# Reading side-chain swaps in a minibinder for a DUF35 protein

The starting design is a 72-residue minibinder with three helices. Helix 1 lies along the target's strands, helix 3 meets its N-terminal helix and a neighbouring loop, and helix 2 sits back from the interface. The target is a DUF35 domain-containing protein from Candidatus Bathyarchaeota archaeon.

Target sequence: MSEYLVSKFWEGVNNEELNGCECTSCGKLMLPARIICPSCGSRDLTDKGYKGTGTVKTKTKIHVPLPRFQSISPHGVGIIDLDEGVSISGLLLDDPEIGDRVKAVYLEDGEKKLLAFKPT

Starting binder: SLKAFYYQAGALNALLKQQGLKVIEVKPPESKKEMKKQKKRVKRKLKKLIKETDDDDIEGNAWIFLYMIDNQ

The predicted pose of the binder on its target:
Amino acid sequence: MSEYLVSKFWEGVNNEELNGCECTSCGKLMLPARIICPSCGSRDLTDKGYKGTGTVKTKTKIHVPLPRFQSISPHGVGIIDLDEGVSISGLLLDDPEIGDRVKAVYLEDGEKKLLAFKPT
Amino acid sequence: SLKAFYYQAGALNALLKQQGLKVIEVKPPESKKEMKKQKKRVKRKLKKLIKETDDDDIEGNAWIFLYMIDNQ
């Protein structure tokens, strides 16, 4: 994992994309992208864009401990199993349950964006 | 932004907790100076976690958070 590859992940999110890679040697999917496949050690990796649809694997509540945000507490975060077979964490909108179908949405955060998921 | 910091900390801590690992503690900022100190402490812990973990999801999320602190 390198700073350049993580910068490309965030650049993707800011453009409403989920960009990672796939190992062409063993088929392992990665999000974010890597230089070396962690499964087989191959460097034969190709770019892979993910749809952003999947299911909630885990959920937990977080509290943003800032005075002006306490009226909109609690917030959820969770791990999403994307349909392609890779997992990613993100914000959970509308309090979905584990096993619920969700789709990626990209929340404004100033001039940048955050990755979230809402029920379909 | 400040909310992004706490969101990303929550996402990583959910993974750590799921695996029975020690979470990265975060606190409400009392001042800009205290927030700067917290960001520095969290960055050191993230760098250590990246070096020591053999879990791909933890490593990836730690990198995402580390980059976000300085650049997002």

Nothing here is measured: every structure and outcome is a prediction. Each candidate is made from, and compared with, the current lead, which is initially the starting design. Swaps are always in the binder, and target residues are marked as such.

## The two contact helices

Q: Gly10 grazes target Ile62 and Val77, Trp63 rests on target Met1, Glu3 and Val6, and Tyr67 covers target Glu3, Val6, Ser7 and Trp10. What does Gly10→Ala/Trp63→Glu/Tyr67→His do?

A: The modelled interface deteriorates. Ala10 presses more closely on the same pair, Glu63 keeps only target Met1, hydrogen-bonding to its backbone, and His67 loses target Glu3. Crowding at position 10 or lost aromatic surface could be responsible.

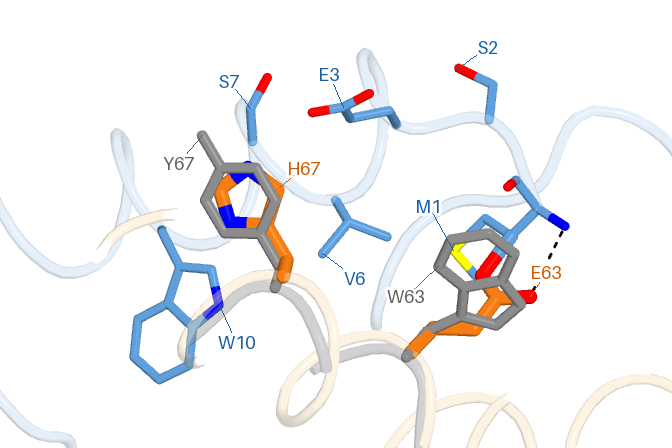
Tyr67→His and Trp63→Glu beside target Met1, Glu3, Val6 and Trp10, with old side chains gray, new ones orange and target residues blue. In every panel, a dashed line is a polar contact in that particular model; some don't hold up in repeat predictions, and the text doesn't count them.

Q: Ala4 touches target Leu114, and Leu15 lies against target Ile79. How does Ala4→Leu/Leu15→Gln fare?

A: Computed binding goes down sharply. The candidate cannot be placed reliably, so its contacts are unknown. Leucine may be too large for position 4, or glutamine too polar a partner for an isoleucine.

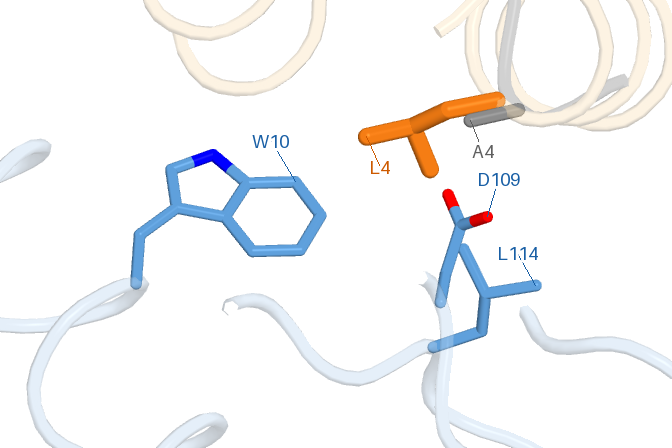
Ala4→Leu near target Trp10, Asp109 and Leu114.

Q: Phe65 has no regular contact with the target, while Tyr67 lies along the target's N-terminal helix. What follows from Phe65→Ile/Tyr67→Glu?

A: The modelled interface improves greatly, and both swaps enter the current lead. Ile65 brushes target Ser89. Glu67 retains target Val6, Ser7 and Trp10 but leaves target Glu3. Binder Tyr7 now meets target Trp10 and hydrogen-bonds to the backbone of target Ser89. The helices may seat better together, though neither swap can be credited alone.

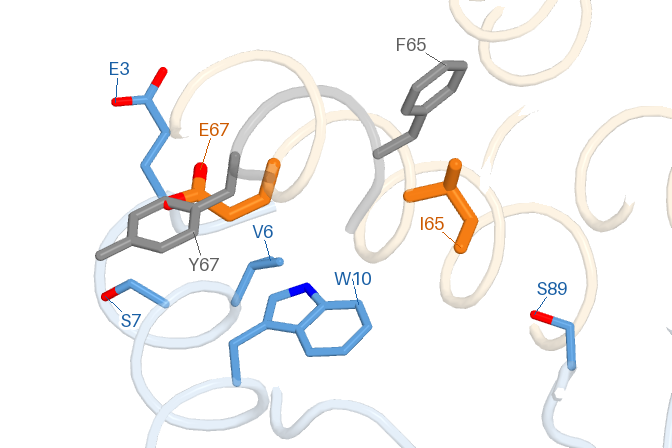
Tyr67→Glu and Phe65→Ile with target Val6, Ser7, Trp10 and Ser89.

Q: Ala14 sits against target Gly78 and Ile79, and Glu67 against target Val6, Ser7 and Trp10. What is the effect of Ala14→Lys/Glu67→Leu?

A: The pair is predicted to impair binding severely, leaving no dependable model of the complex. Lysine may put a charge on a nonpolar patch, and position 67 may need its polar tip.

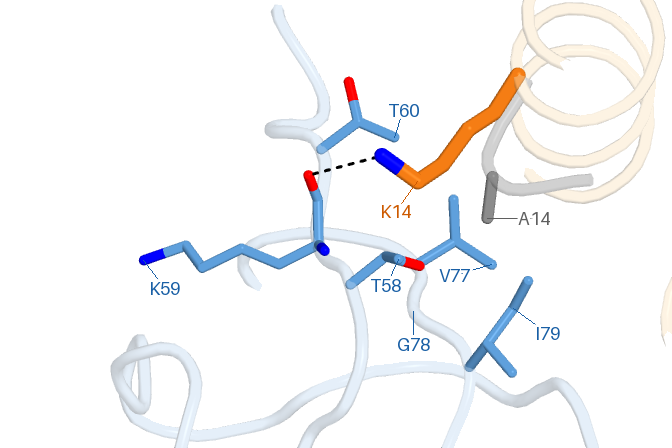
Ala14→Lys near target Thr60, Val77, Gly78 and Ile79.

## Around target Trp10 and Leu114

Q: Lys3 only skims target Glu108, Asp109 and Leu114. Ile64 nestles among target Phe9, Trp10 and Pro32, with a backbone hydrogen bond to that tryptophan. Where does Lys3→Phe/Ile64→Gln land?

A: It scores below the current lead. Phe3 reaches target Leu91 and Leu114, and Gln64 keeps the isoleucine's contacts, but binder Glu67 loses target Trp10 and binder Asn71 its backbone hydrogen bond to target Lys112. An amide among hydrophobic rings is a plausible cost, since it gives up water there.

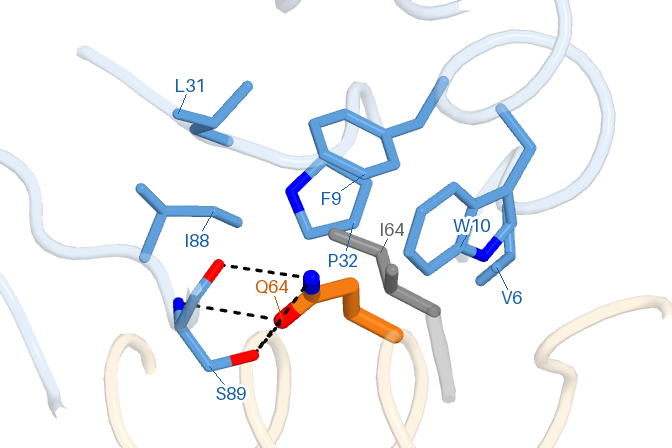
Ile64→Gln among target Phe9, Trp10 and Pro32.

Q: Lys3 and Ile64 sit as before, and Val26 occupies a loop with no lasting target contact. What about Lys3→Ala/Val26→Arg/Ile64→Val?

A: Computed binding is essentially unchanged, so the current lead stays. Ala3 touches target Phe69, Arg26 finds no partner, and Val64 preserves the contacts of Ile64. That site seems to accept a smaller hydrocarbon.

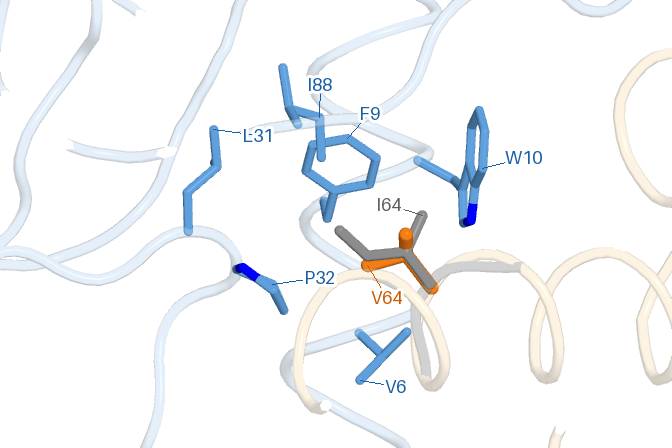
Ile64→Val beside target Phe9, Trp10 and Pro32.

Q: Lys45, in helix 2, is clear of the target. Ile64 contacts target Phe9, Trp10 and Pro32, and Met68 leans on the same tryptophan. What comes of Lys45→Met/Ile64→Leu/Met68→Ser?

A: The combination is predicted to boost binding, and all three swaps carry forward. Met45 stays out of contact, while Leu64 and Ser68 keep their predecessors' partners. Binder Tyr7 now lies against target Ser89 and hydrogen-bonds to its side chain instead of its backbone. A subtly better fit is possible, but these contacts single out no swap.

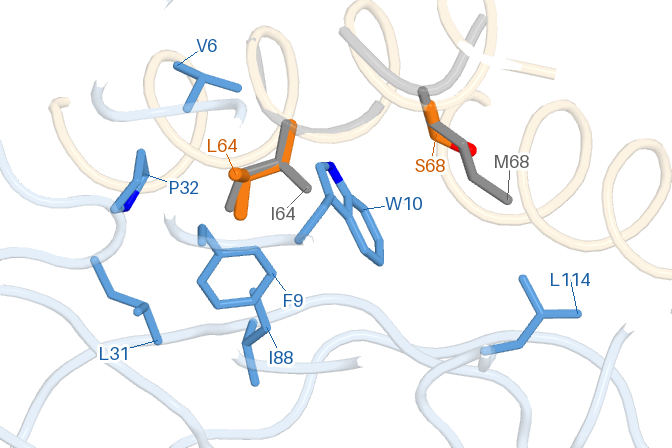
Ile64→Leu and Met68→Ser around target Phe9, Trp10 and Pro32.

## The strand surface and adjoining loops

Q: Ala11 lightly touches target Val77 and Ser89, and Asp57 rests on target Ser87. How does Ala11→Glu/Asp57→Pro compare?

A: It scores far below the current lead. Glu11 presses on target Val77, Pro57 hardly reaches target Ser87, and binder Ser1 and Lys3 lose hydrogen bonds to the target. A carboxylate against valine is probably costly, and proline, lacking a backbone NH, may disturb helix 3.

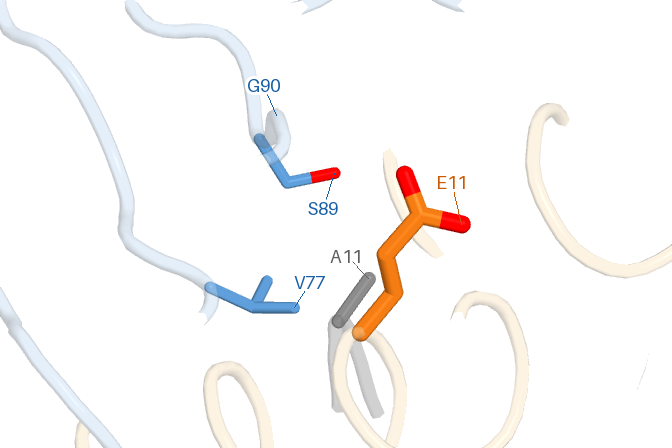
Ala11→Glu next to target Val77, Ser89 and Gly90.

Q: The backbone of Gly10 now hydrogen-bonds to target Thr60, and Pro28 touches target Val64. What happens with Gly10→Ala/Pro28→Ala?

A: The modelled interface deteriorates badly, and the binder shifts. Ala10 loses the hydrogen bond and only grazes target Thr60 and Val77, while Ala28 meets target Pro65 and Leu66. Both candidates containing Ala10 fall behind, suggesting that even a methyl group hinders the helix's close approach, although that swap never appears alone.

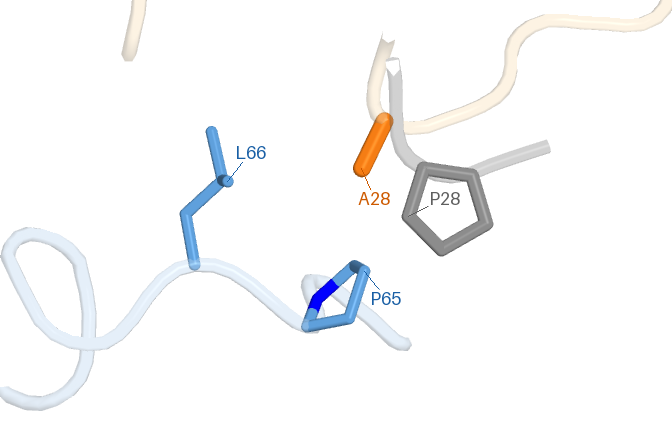
Pro28→Ala near target Pro65 and Leu66, with the old binder overlaid on the new pose.

Q: Lys17 contacts target Thr58 and hydrogen-bonds to the backbone of target Lys59. Glu59 forms a salt bridge with target Arg34, and Gly60 skims target Met1, Leu31, Pro32 and Arg34. What does Lys17→Asn/Glu59→Gln/Gly60→Val bring?

A: Computed binding goes down steeply. Asn17 and Gln59 have no stable partners, and Val60 sits against target Met1, Pro32 and Arg34. Binder Asp56 and Asp57 take over pairing with that arginine, but binder Leu15 leaves target Ile79. The shorter side chain at 17, the lost charge at 59 and the bulk at 60 could each contribute.

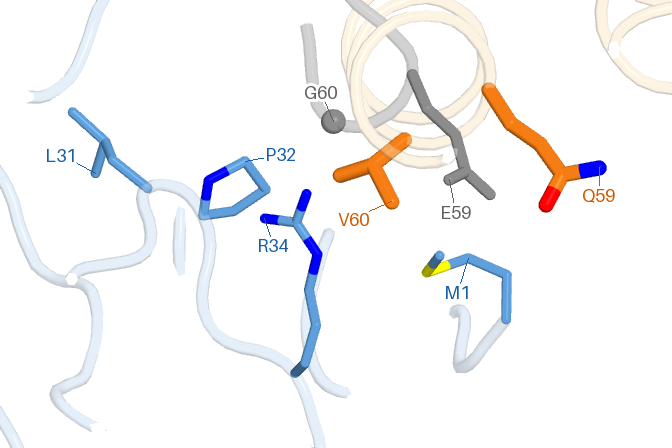
Gly60→Val and Glu59→Gln by target Met1, Pro32 and Arg34.

## The binder's N-terminus

Q: Leu2 lies on target Phe69. Lys3 touches target Leu114 and hydrogen-bonds to the backbone of target Glu108. Asp56 contacts target Pro38, forms a salt bridge with target Lys28 and makes a backbone hydrogen bond to target Arg34. How does Leu2→Asn/Lys3→Leu/Asp56→Glu perform?

A: It is predicted to diminish binding greatly, and the pose moves. Asn2 meets target Leu66, Leu3 meets target Phe69 and Leu114, and Glu56 keeps only the salt bridge. Glutamate's extra length may spoil the fit to the target loop, and asparagine is a poor substitute on a hydrophobic surface.

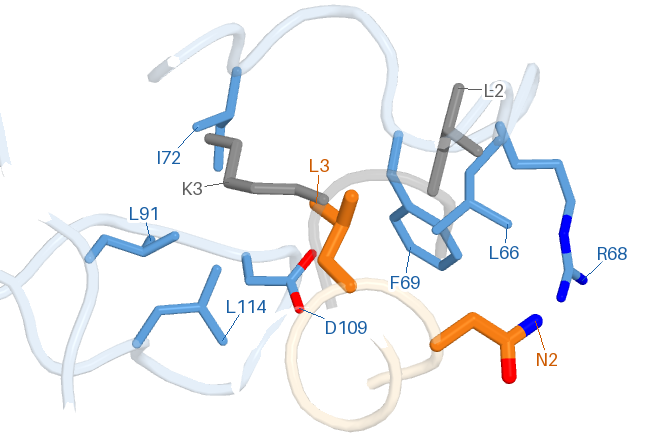
Lys3→Leu and Leu2→Asn near target Leu66, Phe69 and Leu114.

Q: Lys3 still reaches target Glu108 and Leu114, and Pro28 target Val64. What is the result of Lys3→Leu/Pro28→Glu?

A: This candidate scores above the current lead and replaces it. Leu3 settles against target Leu91 and Leu114, while Glu28 makes no steady contact and binder Leu64 stops resting on target Trp10. Matching leucine to leucines is a likely benefit, though Glu28 may contribute. The previous candidate's drop therefore probably arose from its other swaps.

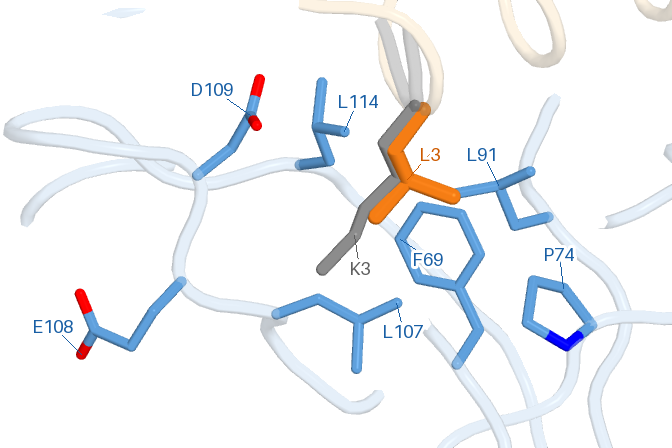
Lys3→Leu with target Leu91, Glu108 and Leu114.

## Along helix 1 and across to helix 3

Q: Gln18 contacts target Lys57 and Ile79 and hydrogen-bonds to target Thr58, while Asp57 touches target Ser87. What does Gln18→Trp/Asp57→His change?

A: The candidate scores level with the current lead and is set aside. Trp18 gives up the hydrogen bond but spans target Lys57, Ile79 and Ser87, and His57 just brushes target Lys28. Added surface may offset the lost polar contact.

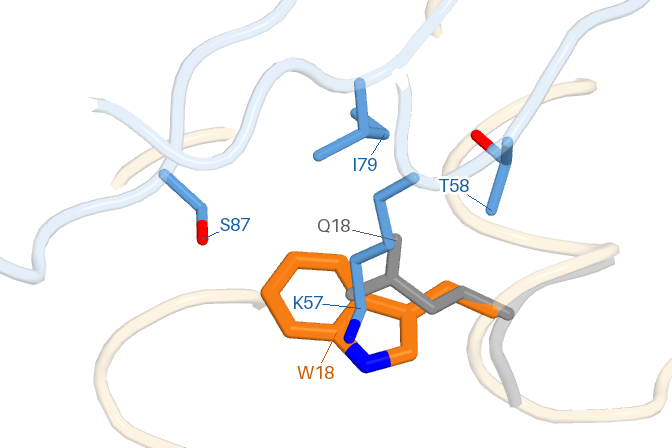
Gln18→Trp near target Lys57, Thr58, Ile79 and Ser87.

Q: Ala4 meets target Leu114, and Tyr6 covers target Ile62. What does the model make of Ala4→Leu/Tyr6→Asn?

A: Computed binding goes down heavily as the binder changes position. Leu4 scarcely touches target Leu114, Asn6 has no regular partner, and binder Tyr7 loses its hydrogen bond to target Ser89. The larger leucine makes less contact than alanine did, suggesting that it does not fit, while asparagine supplies little hydrophobic cover.

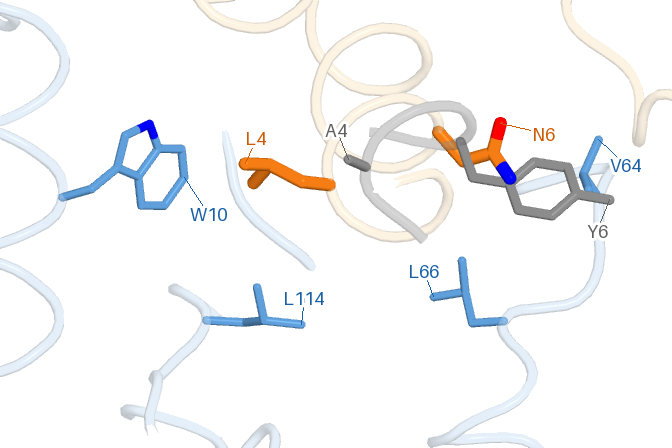
Tyr6→Asn and Ala4→Leu near target Val64, Leu66 and Leu114, with the old binder superimposed on the new pose.

Q: Ala4 rests on target Leu114, Trp63 on target Met1, and Glu67 on target Val6, Ser7 and Trp10. How does Ala4→Ile/Trp63→Phe/Glu67→Leu turn out?

A: The modelled interface deteriorates markedly, in a shifted pose. Ile4 adds target Trp10, Phe63 adds target Pro32 and Arg34, and Leu67 moves to target Met1, Leu5, Val6, Phe9 and Pro32. Meanwhile, binder Leu3 and Tyr6 lose their hydrophobic partners. Bulk at 4 or a nonpolar residue at 67 may unseat the helices, as both accompany earlier large drops.

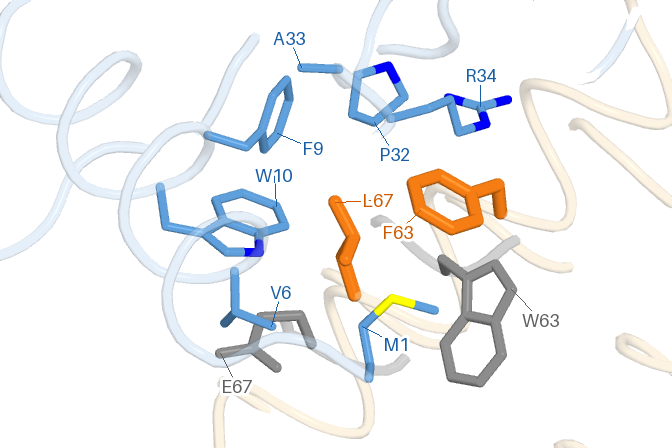
Glu67→Leu and Trp63→Phe beside target Met1, Val6, Phe9 and Pro32.

Q: Leu3 contacts target Leu91 and Leu114, and Tyr6 target Ile62. What follows from Leu3→Ile/Tyr6→Leu?

A: Predicted binding holds about steady, and the current lead is kept. Ile3 adds target Pro74, and Leu6 spreads over target Ile62, Val64 and Leu66. Both sites appear to accept more than one hydrophobic shape.

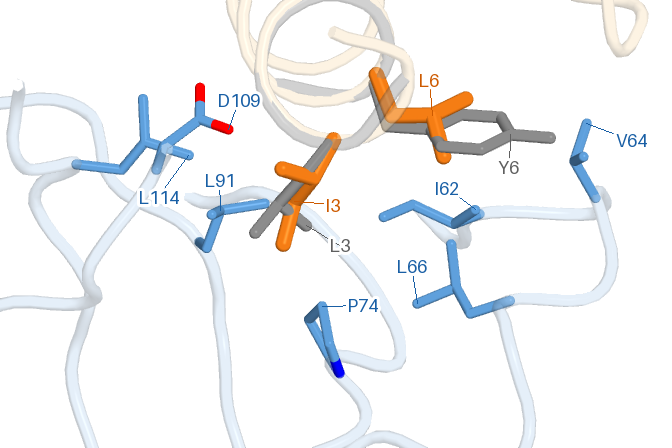
Leu3→Ile and Tyr6→Leu with target Ile62, Val64, Pro74, Leu91 and Leu114.

Q: Ala14 sits on target Gly78 and Ile79, and Gln72 against target Lys112. What is the effect of Ala14→Leu/Gln72→Glu?

A: The modelled interface is about as good as before, and neither swap is adopted. Leu14 extends to target Thr58, Lys59, Thr60 and Val77, but binder Lys17 and Gln18 lose contacts nearby, perhaps cancelling the gain. Glu72 only grazes target Lys112, forming no salt bridge. Since leucine is tolerated at 14, size alone is unlikely to explain the Lys14 candidate's drop.

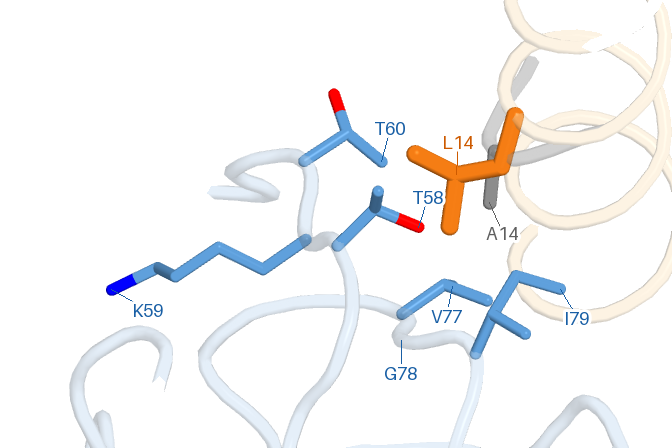
Ala14→Leu over target Thr58, Thr60, Val77, Gly78 and Ile79.

## What the target wants from a binder

The best design carries Lys3→Leu/Pro28→Glu/Lys45→Met/Ile64→Leu/Phe65→Ile/Tyr67→Glu/Met68→Ser. It scores far above the starting design, and its interface is predicted with confidence.

Final binder: SLLAFYYQAGALNALLKQQGLKVIEVKEPESKKEMKKQKKRVKRMLKKLIKETDDDDIEGNAWLILESIDNQ

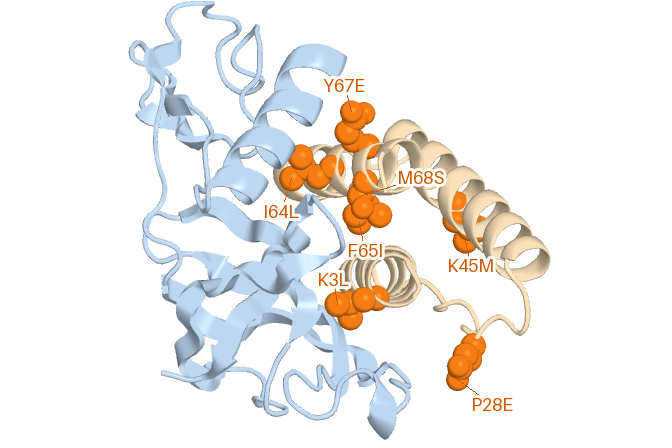
The whole final complex, with the target pale blue, the binder pale orange and side chains that differ from the start as orange spheres.

On helix 1, the predictions favor leucine or isoleucine at 3, against target Leu91 and Leu114, and a hydrophobic residue at 6, over target Ile62. Binder Tyr7, never swapped, lies between target Trp10 and Leu91 and hydrogen-bonds to target Ser89. Ala4, Gly10 and Ala11 seem best left small. Nonpolar residues at 14 and 15 cover target Ile79, with Lys17 and Gln18 hydrogen-bonding along the adjacent strand.

On helix 3, they favor an aliphatic residue at 64, beside target Phe9 and Pro32, and glutamate at 67, along the target's N-terminal helix. Binder Asp56 and Glu59 supply negative charges for target Lys28 and Arg34.

Because the swaps come in groups, each preference remains an inference. The predictions argue against added bulk at 4, 10 or 60, charge at 11 or 14, short or uncharged replacements for Lys17 and Glu59, proline at 57 and leucine at 67. They also caution against adding hydrophobic contact at the expense of how the two helices sit.